Antibody variants against an HNH domain-containing protein

The target was an HNH domain-containing protein from Peptoniphilus: MKERAECEICGRYDYLEEHHLIPGIANRKLSDKYKLRINVCRACHNKIHNEKELMNWSKKRGQKLFERKHSREEFIKVFGMSYL

The starting antibody Fv, numbered sequentially along each chain, was: VH: QVQLVQSGAEVKKPGASVKVSCKASGYSKLDISINWVRQATGQGLEWMGWIIPAFGLAGYAQKFQGRVTMTRNTSISTAYMELSSLRSEDTAVYYCARGNEERKHHSYAYWGQGTTVTVSS VL: QSVLTQPPSVSAAPGQKVTISCSGSSSLIGANDVSWYQQLPGTAPKLLIYDNNKRPSGIPDRFSGSKSGTSATLGITGLQTGDEADYYCGTVDRSGGSSTVFGGGTKLTVL

This is the structural model for those sequences.
């Protein structure tokens, strides 16, 4: 049975989905490798994927999370560009 | 350092609406909710709802559902709370508040100075 | 009526210790983290304690928090006249889409 938890975006207590902060075929695997994932409710997850500005926010958050342990130069080498 | 600066005091008649603003100086996190809490004279704190500026998502306490609207203007780092169909019982100080990166929800590290709304005939 | 119960007032002399209790249900205090706020006269609330027992930067260690079962406690040692204020506990109510609830408040008088 799935347990409910707090959505990392809206704070609602709900069943959560894992969102890869930097999506795309290759980038999804890299997001897994560097643990660039958040747990969000379905409503927030759908909004991220359906709104360009929220997808841009997602990629920026993924880069900020990566840069807690790595340099920006390393991010660009891994993901091909900087969103910041 | 985050500061939340609210609009000035308001005097309203029953049946009117009020819109209170909350501007964040140093506001760099549009994905942390802005929460609204009110306090009538000599009374406790009452949570009204929240908005997440980046998402435009808002949630309201059941008591205020249908009377409150929370909006934002991200270009000027400002959140708004509008309360309609005012009654004398709505006389209170209205605060905006938000969490921090460590605890984004339901725990408020930053508070605005408060906005007094007086509803009288 | 608040779903979180606090004593309406407590008092003690300067230098003494007080505790302020906050009681709720198992679905409130029992299941969720508790925060504490200080409200000095004429000012906005100030966060003293979050996640039951953690202090934000700038809060002295004479303020402490704990939780056991359905009860949370704010402890204040070395009381100062400047501690005279209203104190509120807060937590999340996860019914109806998650909301913040506050206790009714406790007035601390330093005699």
């Amino acid at each position: 049975m799935k347990e409910r938890a707090e959505c990392e975006i809206c704070g609602r207590y709900d069943y959560l989905e894992e969102h890869h902060l930097i999506p795309g075929i290759a980038n999804r695997k890299l997001s897994d490798k560097y643990k660039l994932r958040i747990n969000v409710c379905r409503a927030c997850h759908n909004k991220i994927h359906n709104e360009k500005e929220l997808m841009n926010w997602s990629k920026k958050r993924g880069q900020k999370l990566f840069e807690r342990k790595h340099s920006r130069e390393e991010f660009i080498k891994v993901f091909g560009m900087s969103y910041l | 350092q985050v500061q939340l600066v609210q609009s000035g005091a308001e005097v309203k008649k029953p049946g009117a609406s009020v819109k209170v603003s909350c501007k964040a100086s140093g506001y760099s996190k549009l994905d942390i909710s802005i929460n609204w809490v009110r306090q009538a004279t000599g009374q406790g704190l009452e949570w009204m709802g929240w908005i997440i500026p980046a998402f435009g998502l808002a949630g309201y306490a059941q008591k205020f559902q249908g009377r409150v609207t929370m909006t934002r203007n991200t270009s000027i780092s400002t959140a708004y709370m509008e309360l309609s169909s005012l009654r004398s019982e709505d006389t209170a100080v209205y605060y905006c508040a938000r969490g921090n990166e460590e605890r984004k929800h339901h725990s408020y590290a930053y508070w605005g100075q408060g906005t007094t709304v007086t509803v009288s005939s | 009526q608040s779903v979180l119960t606090q004593p309406p007032s407590v008092s003690a002399a300067p230098g003494q210790k007080v505790t302020i209790s906050c009681s709720g249900s198992s679905s409130l205090i029992g299941a969720n983290d508790v925060s504490w706020y200080q409200q000095l006269p004429g000012t906005a609330p100030k966060l003293l304690i979050y996640d039951n027992n953690k202090r934000p930067s700038g809060i002295p260690d004479r303020f402490s928090g704990s939780k056991s079962g359905t009860s949370a406690t704010l402890g204040i040692t070395g009381l100062q006249t400047g501690d005279e204020a209203d104190y509120y506990c807060g937590t999340v109510d996860r019914s109806g889409g998650s909301s913040t609830v506050f206790g009714g408040g406790t007035k601390l008088t330093v005699l």

Every structure and every effect on binding described here came from computation, not from experiment.

The first round made the edit heavy Asp31Arg in CDR-H1, and the mutant was predicted to bind less avidly than the starting design, which remained the template. Asp31 had rested against target Trp57, hydrogen-bonded to it and formed a salt bridge with target Arg61, both in a helix. The mutant could not be placed reliably on the target, but a positive charge facing Arg61 would plausibly turn attraction into repulsion.

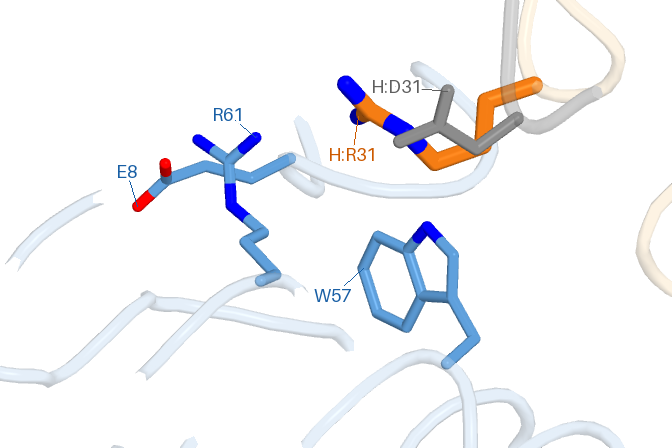
Heavy Asp31Arg, with the old side chain in gray, the new one in orange and target Glu8, Trp57 and Arg61 in blue. Only one of the repeated predictions is pictured each time, with dashes for its possible hydrogen bonds; the text counts only contacts that most of the models share.

Heavy Asp31Gly, tried next, was classified by the prediction as affinity-reducing and was dropped. Its binding geometry was also uncertain. Since glycine brings no charge or bulk, the result suggested that the aspartate's own contacts were useful, although added loop flexibility may also have mattered.

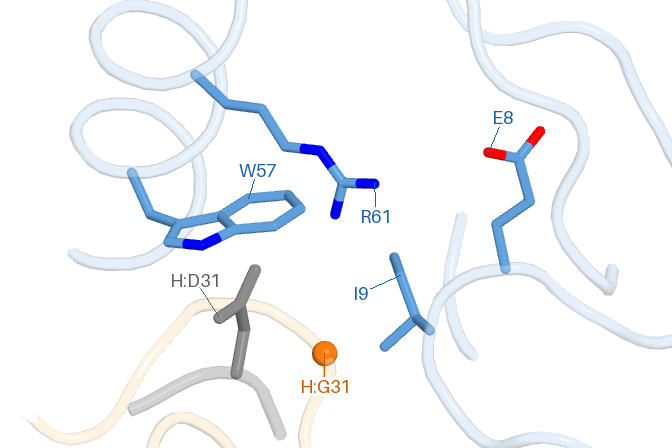
Heavy Asp31Gly, laid onto the template's pose, with target Glu8, Ile9, Trp57 and Arg61.

What light Arg94Asn did in round three was reduce predicted binding, so the template stood. In CDR-L3, Arg94 had formed a salt bridge with target Glu6 and lain against target Tyr13, both strand residues. No dependable model of the new complex emerged, but the shorter, neutral asparagine probably lacked the reach and charge to replace it.

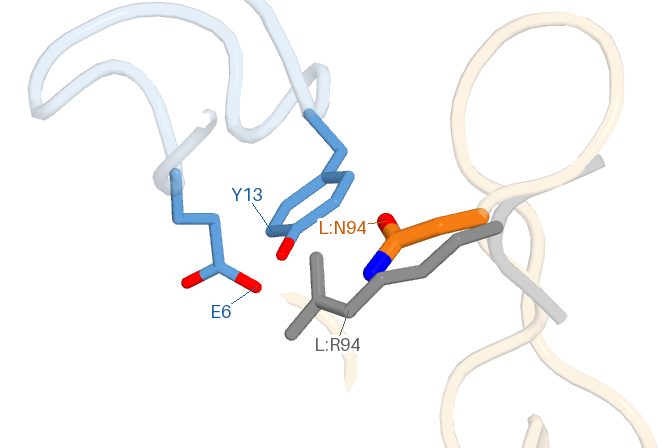
Light Arg94Asn, superimposed on the template's pose, with target Glu6 and Tyr13.

The heavy Phe55Gly mutant of round four was expected to bind less tightly than the template and was set aside. From CDR-H2, the phenyl ring had nestled among target Ile9, Lys47, Ile48, Leu54 and Trp57. Glycine presumably left this largely hydrophobic patch unfilled, though the mutant's position on the target could not be settled.

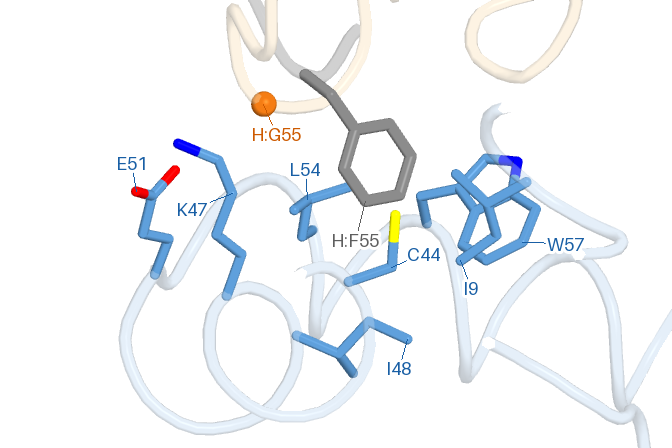
Heavy Phe55Gly amid target Ile9, Lys47, Ile48, Leu54 and Trp57.

In round five, light Ser98Gly in CDR-L3 was computed to be affinity-enhancing and entered the template. The serine had hydrogen-bonded to the backbone of target Tyr13, whereas glycine only grazed that residue. In exchange, light Gly97 gained a backbone-to-backbone hydrogen bond with Tyr13, and light Val92 came to rest against the same tyrosine. Glycine's conformational freedom may have let the loop fit the target strand better.

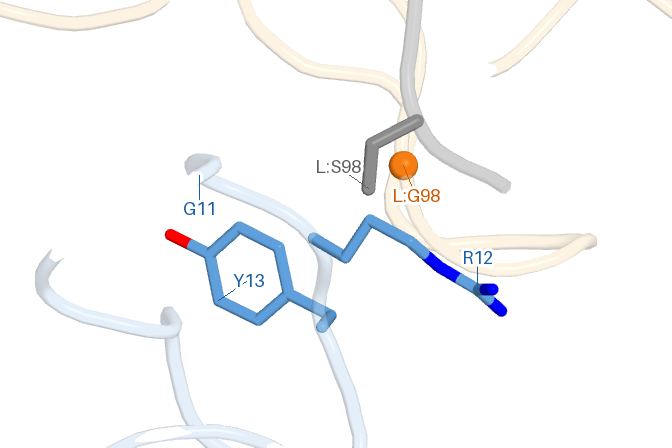
Light Ser98Gly beside target Gly11, Arg12 and Tyr13.

Round six paired heavy Asp31Thr with heavy Lys104Arg in CDR-H3, which essentially left predicted binding as it was. Threonine still touched target Trp57 but lost the hydrogen bond; the salt bridge to target Arg61 was already absent from this template. Arg104, like the lysine, held a positive charge near Arg61. The edits could have been individually neutral or could have offset each other, and the template was not changed.

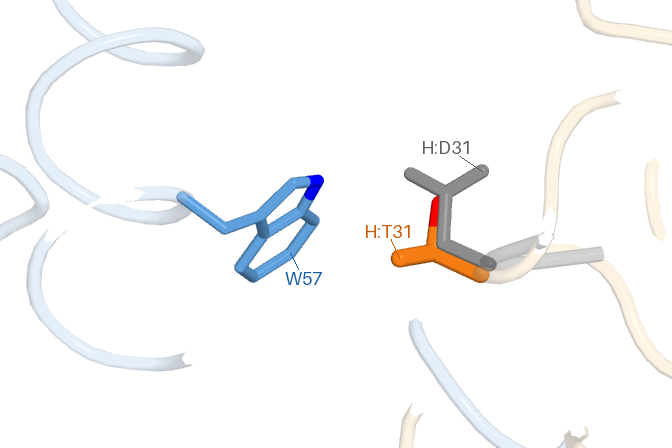
Heavy Asp31Thr, from round six, with target Trp57.

In round seven, the mutant combining heavy Asp31Thr with heavy Ile34Met was predicted to bind more weakly than the template and was discarded. Threonine again gave up the hydrogen bond to target Trp57, and heavy His105 lost its contact with target Glu6. Neither isoleucine nor methionine at position 34, in CDR-H1, consistently touched the target, so any effect of that edit was probably indirect.

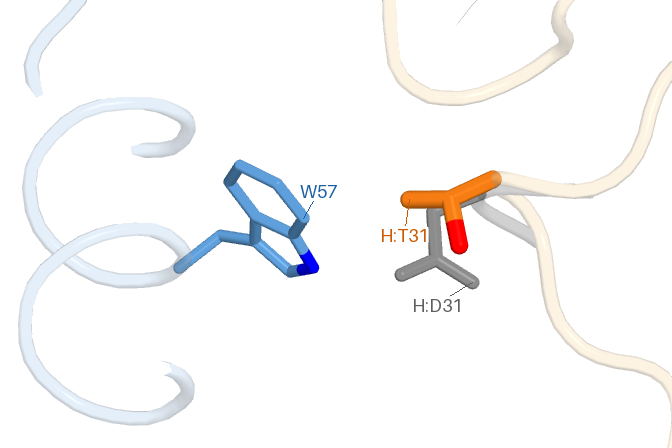
Heavy Asp31Thr, from round seven, with target Trp57.

Heavy Ile52Val, in round eight, was classed as enhancing predicted affinity and was carried forward. Both side chains reached from CDR-H2 to the target loop residues Ile9 and Cys10, so the contacts did not explain the gain. Valine keeps the branched, hydrophobic character with one carbon fewer, and may simply have fitted a tight space more easily.

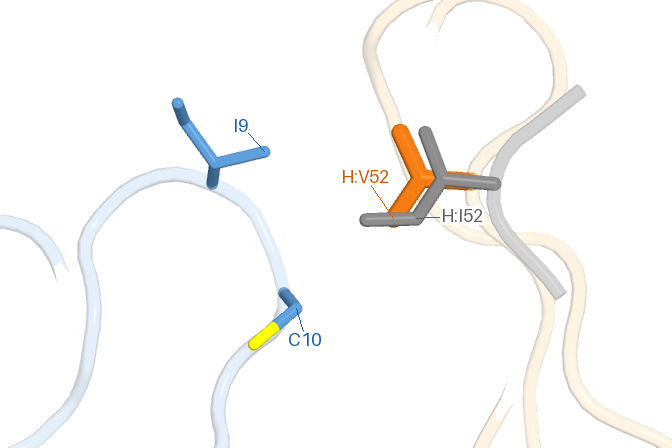
Heavy Ile52Val against target Ile9 and Cys10.

What heavy Asp31Thr did on its own, in round nine, was weaken modelled binding, and aspartate was retained. Contact with target Trp57 persisted without the hydrogen bond, and heavy His105 lost its hydrogen bond to the backbone of target Glu8. Touching the tryptophan was apparently not enough. The result also hinted that heavy Lys104Arg had compensated in round six, although the templates differed.

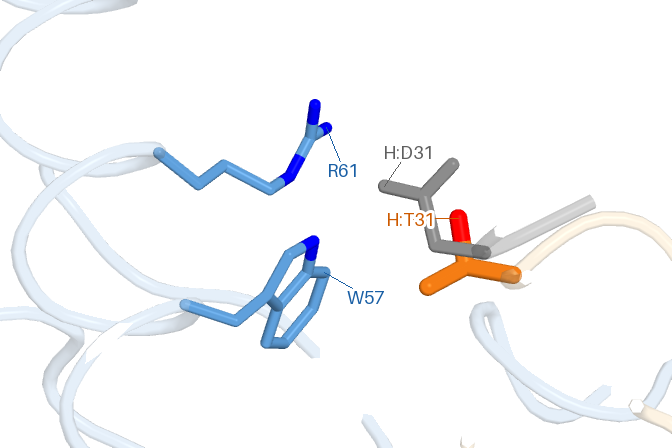
Heavy Asp31Thr as a single edit, with target Trp57 and Arg61.

Round ten combined heavy Asp31Asn with light Gly97Asp in CDR-L3. The mutant was expected to bind far less avidly than the template, and neither edit was kept. Asn31 touched target Trp57 without hydrogen-bonding to it, and light Val92 lost contact with target Tyr13. Yet Asp97 preserved the backbone bond to Tyr13 and added packing and a salt bridge with target Arg12. Light Arg94 and Gly96 also gained backbone hydrogen bonds to target Arg4, and Arg94 gained a hydrogen bond to Tyr13. New polar contacts need not repay the cost of shedding water or restricting a loop, which may have been the case here, but the decline could not be assigned to either edit alone.

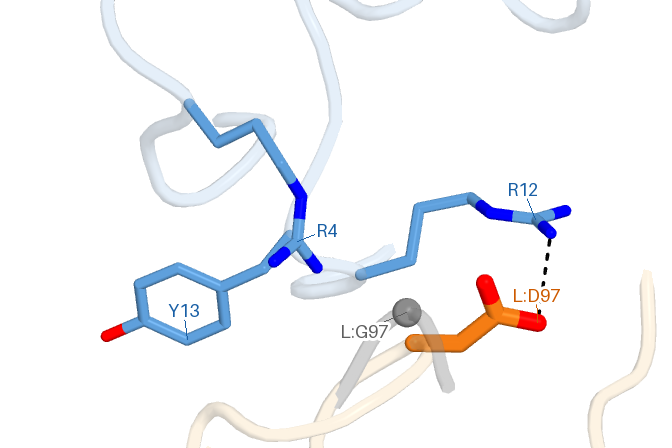
Light Gly97Asp with target Arg4, Arg12 and Tyr13.

The predicted classification of light Gly97Phe, in round eleven, was affinity-reducing, so glycine stayed. The ring lay against target Arg12, and the backbone bond to target Tyr13 survived. However, heavy His105 and His106 lost their hydrogen bonds to the backbones of target Glu8 and Gly11, respectively. Bulk in CDR-L3 seemed to have bought a local contact at the expense of CDR-H3.

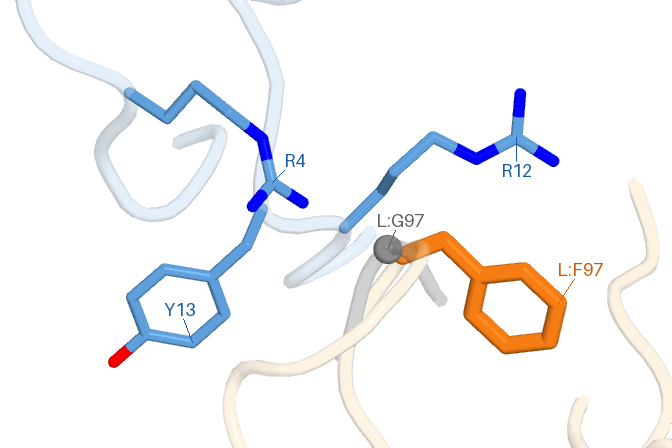
Light Gly97Phe beside target Arg4, Arg12 and Tyr13.

In round twelve, the effect of heavy Asp31Glu was to lower computed binding, and it was not adopted. Glutamate kept the negative charge and the contact with target Trp57, but not the hydrogen bond. Together with the other edits at this position, this suggested that aspartate's short reach mattered as well as its charge.

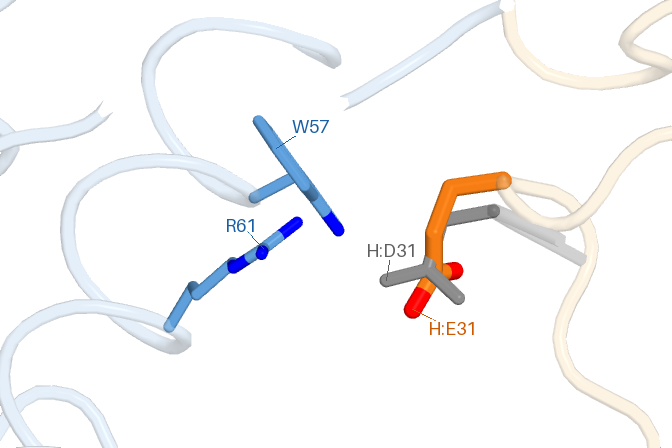
Heavy Asp31Glu near target Trp57 and Arg61.

The heavy Val52Trp mutant of round thirteen was predicted to bind far more weakly than the template, which kept its valine. That residue had sat against target Ile9 and Cys10, whereas tryptophan yielded no trustworthy bound arrangement. The large indole probably did not fit, consistent with the earlier preference for valine over isoleucine.

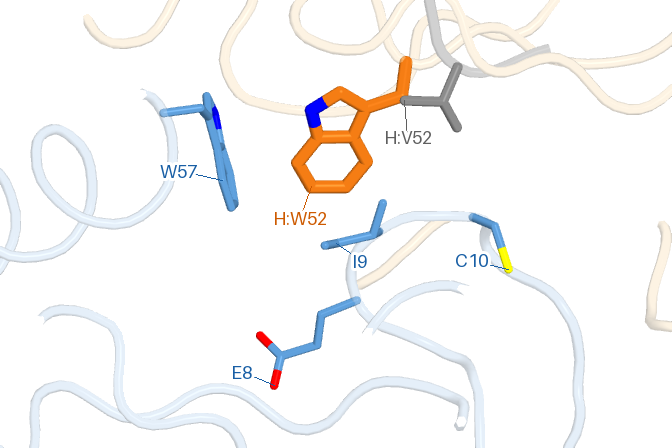
Heavy Val52Trp with target Glu8, Ile9, Cys10 and Trp57.

In round fourteen, heavy Leu57Tyr in CDR-H2 was computed to be strongly affinity-reducing and was rejected. Tyrosine met the same helical target residues as leucine: Ala43, Cys44 and Lys47. Elsewhere, heavy Asp31 lost its hydrogen bond to target Trp57, and heavy Phe55 lost its backbone hydrogen bond to target Lys47. The larger ring may have pushed these neighbors out of position.

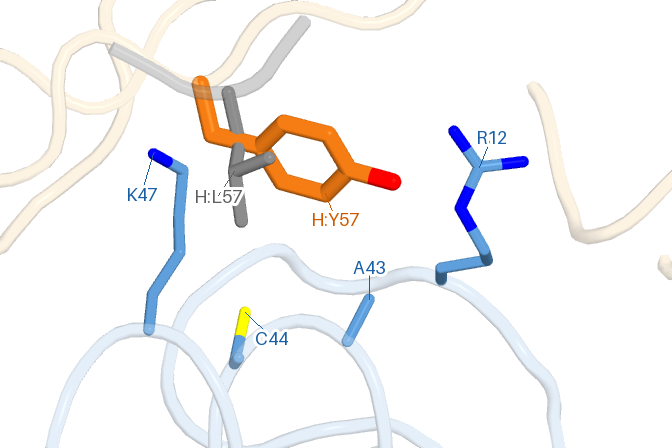
Heavy Leu57Tyr with target Arg12, Ala43, Cys44 and Lys47.

What heavy Ala54Leu and heavy Lys104Arg did together, in round fifteen, was boost predicted binding, and both joined the template. In CDR-H2, alanine had only brushed target Leu54, while the new leucine settled against both that residue and target Trp57. Arg104 remained close to the like charge of target Arg61, and heavy Arg103 lost a salt bridge with target Glu6. Fuller hydrophobic packing was a plausible source of the gain, but neither edit was tested alone.

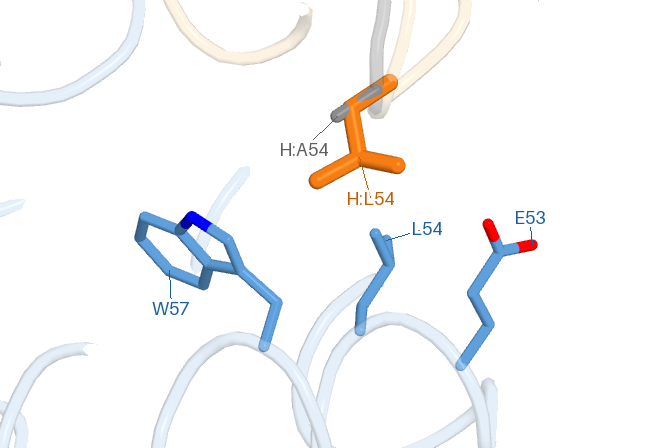
Heavy Ala54Leu facing target Glu53, Leu54 and Trp57.

The best design overall thus carried light Ser98Gly and heavy Ile52Val, Ala54Leu and Lys104Arg. It was predicted to bind far better than the start, with a confidently modelled interface. Its sequence was: VH: QVQLVQSGAEVKKPGASVKVSCKASGYSKLDISINWVRQATGQGLEWMGWIVPLFGLAGYAQKFQGRVTMTRNTSISTAYMELSSLRSEDTAVYYCARGNEERRHHSYAYWGQGTTVTVSS VL: QSVLTQPPSVSAAPGQKVTISCSGSSSLIGANDVSWYQQLPGTAPKLLIYDNNKRPSGIPDRFSGSKSGTSATLGITGLQTGDEADYYCGTVDRSGGGSTVFGGGTKLTVL

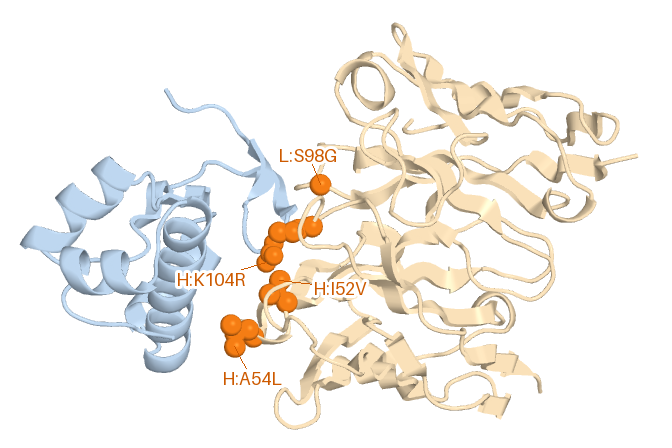
The whole final complex, with the target in pale blue, the binder in pale orange and the side chains that differ from the start as orange spheres.

Against this target, the predictions favored a hydrophobic CDR-H2 with closely matched side-chain sizes. Heavy Phe55 supplied an aromatic ring to the patch around target Ile9, Ile48, Leu54 and Trp57. A small branched residue suited heavy position 52, against target Ile9 and Cys10, and leucine suited heavy position 57, against the target helix. Leucine at heavy position 54 was favored in combination with heavy Arg104. In CDR-H1, position 31 called for aspartate, which in the final model hydrogen-bonded to target Trp57 and again formed a salt bridge with target Arg61.

Along the target stretch from Arg4 to Tyr13, the preferred designs kept the hydrogen bonds from heavy His105 and His106 to the target backbone, arginine at light position 94, and glycines at light positions 97 and 98, with light Val92 against Tyr13. The predictions argued against replacing heavy Asp31, stripping the ring from heavy Phe55 or shortening light Arg94, and against large aromatics at heavy positions 52 and 57 or light position 97, even where local contacts were preserved or added.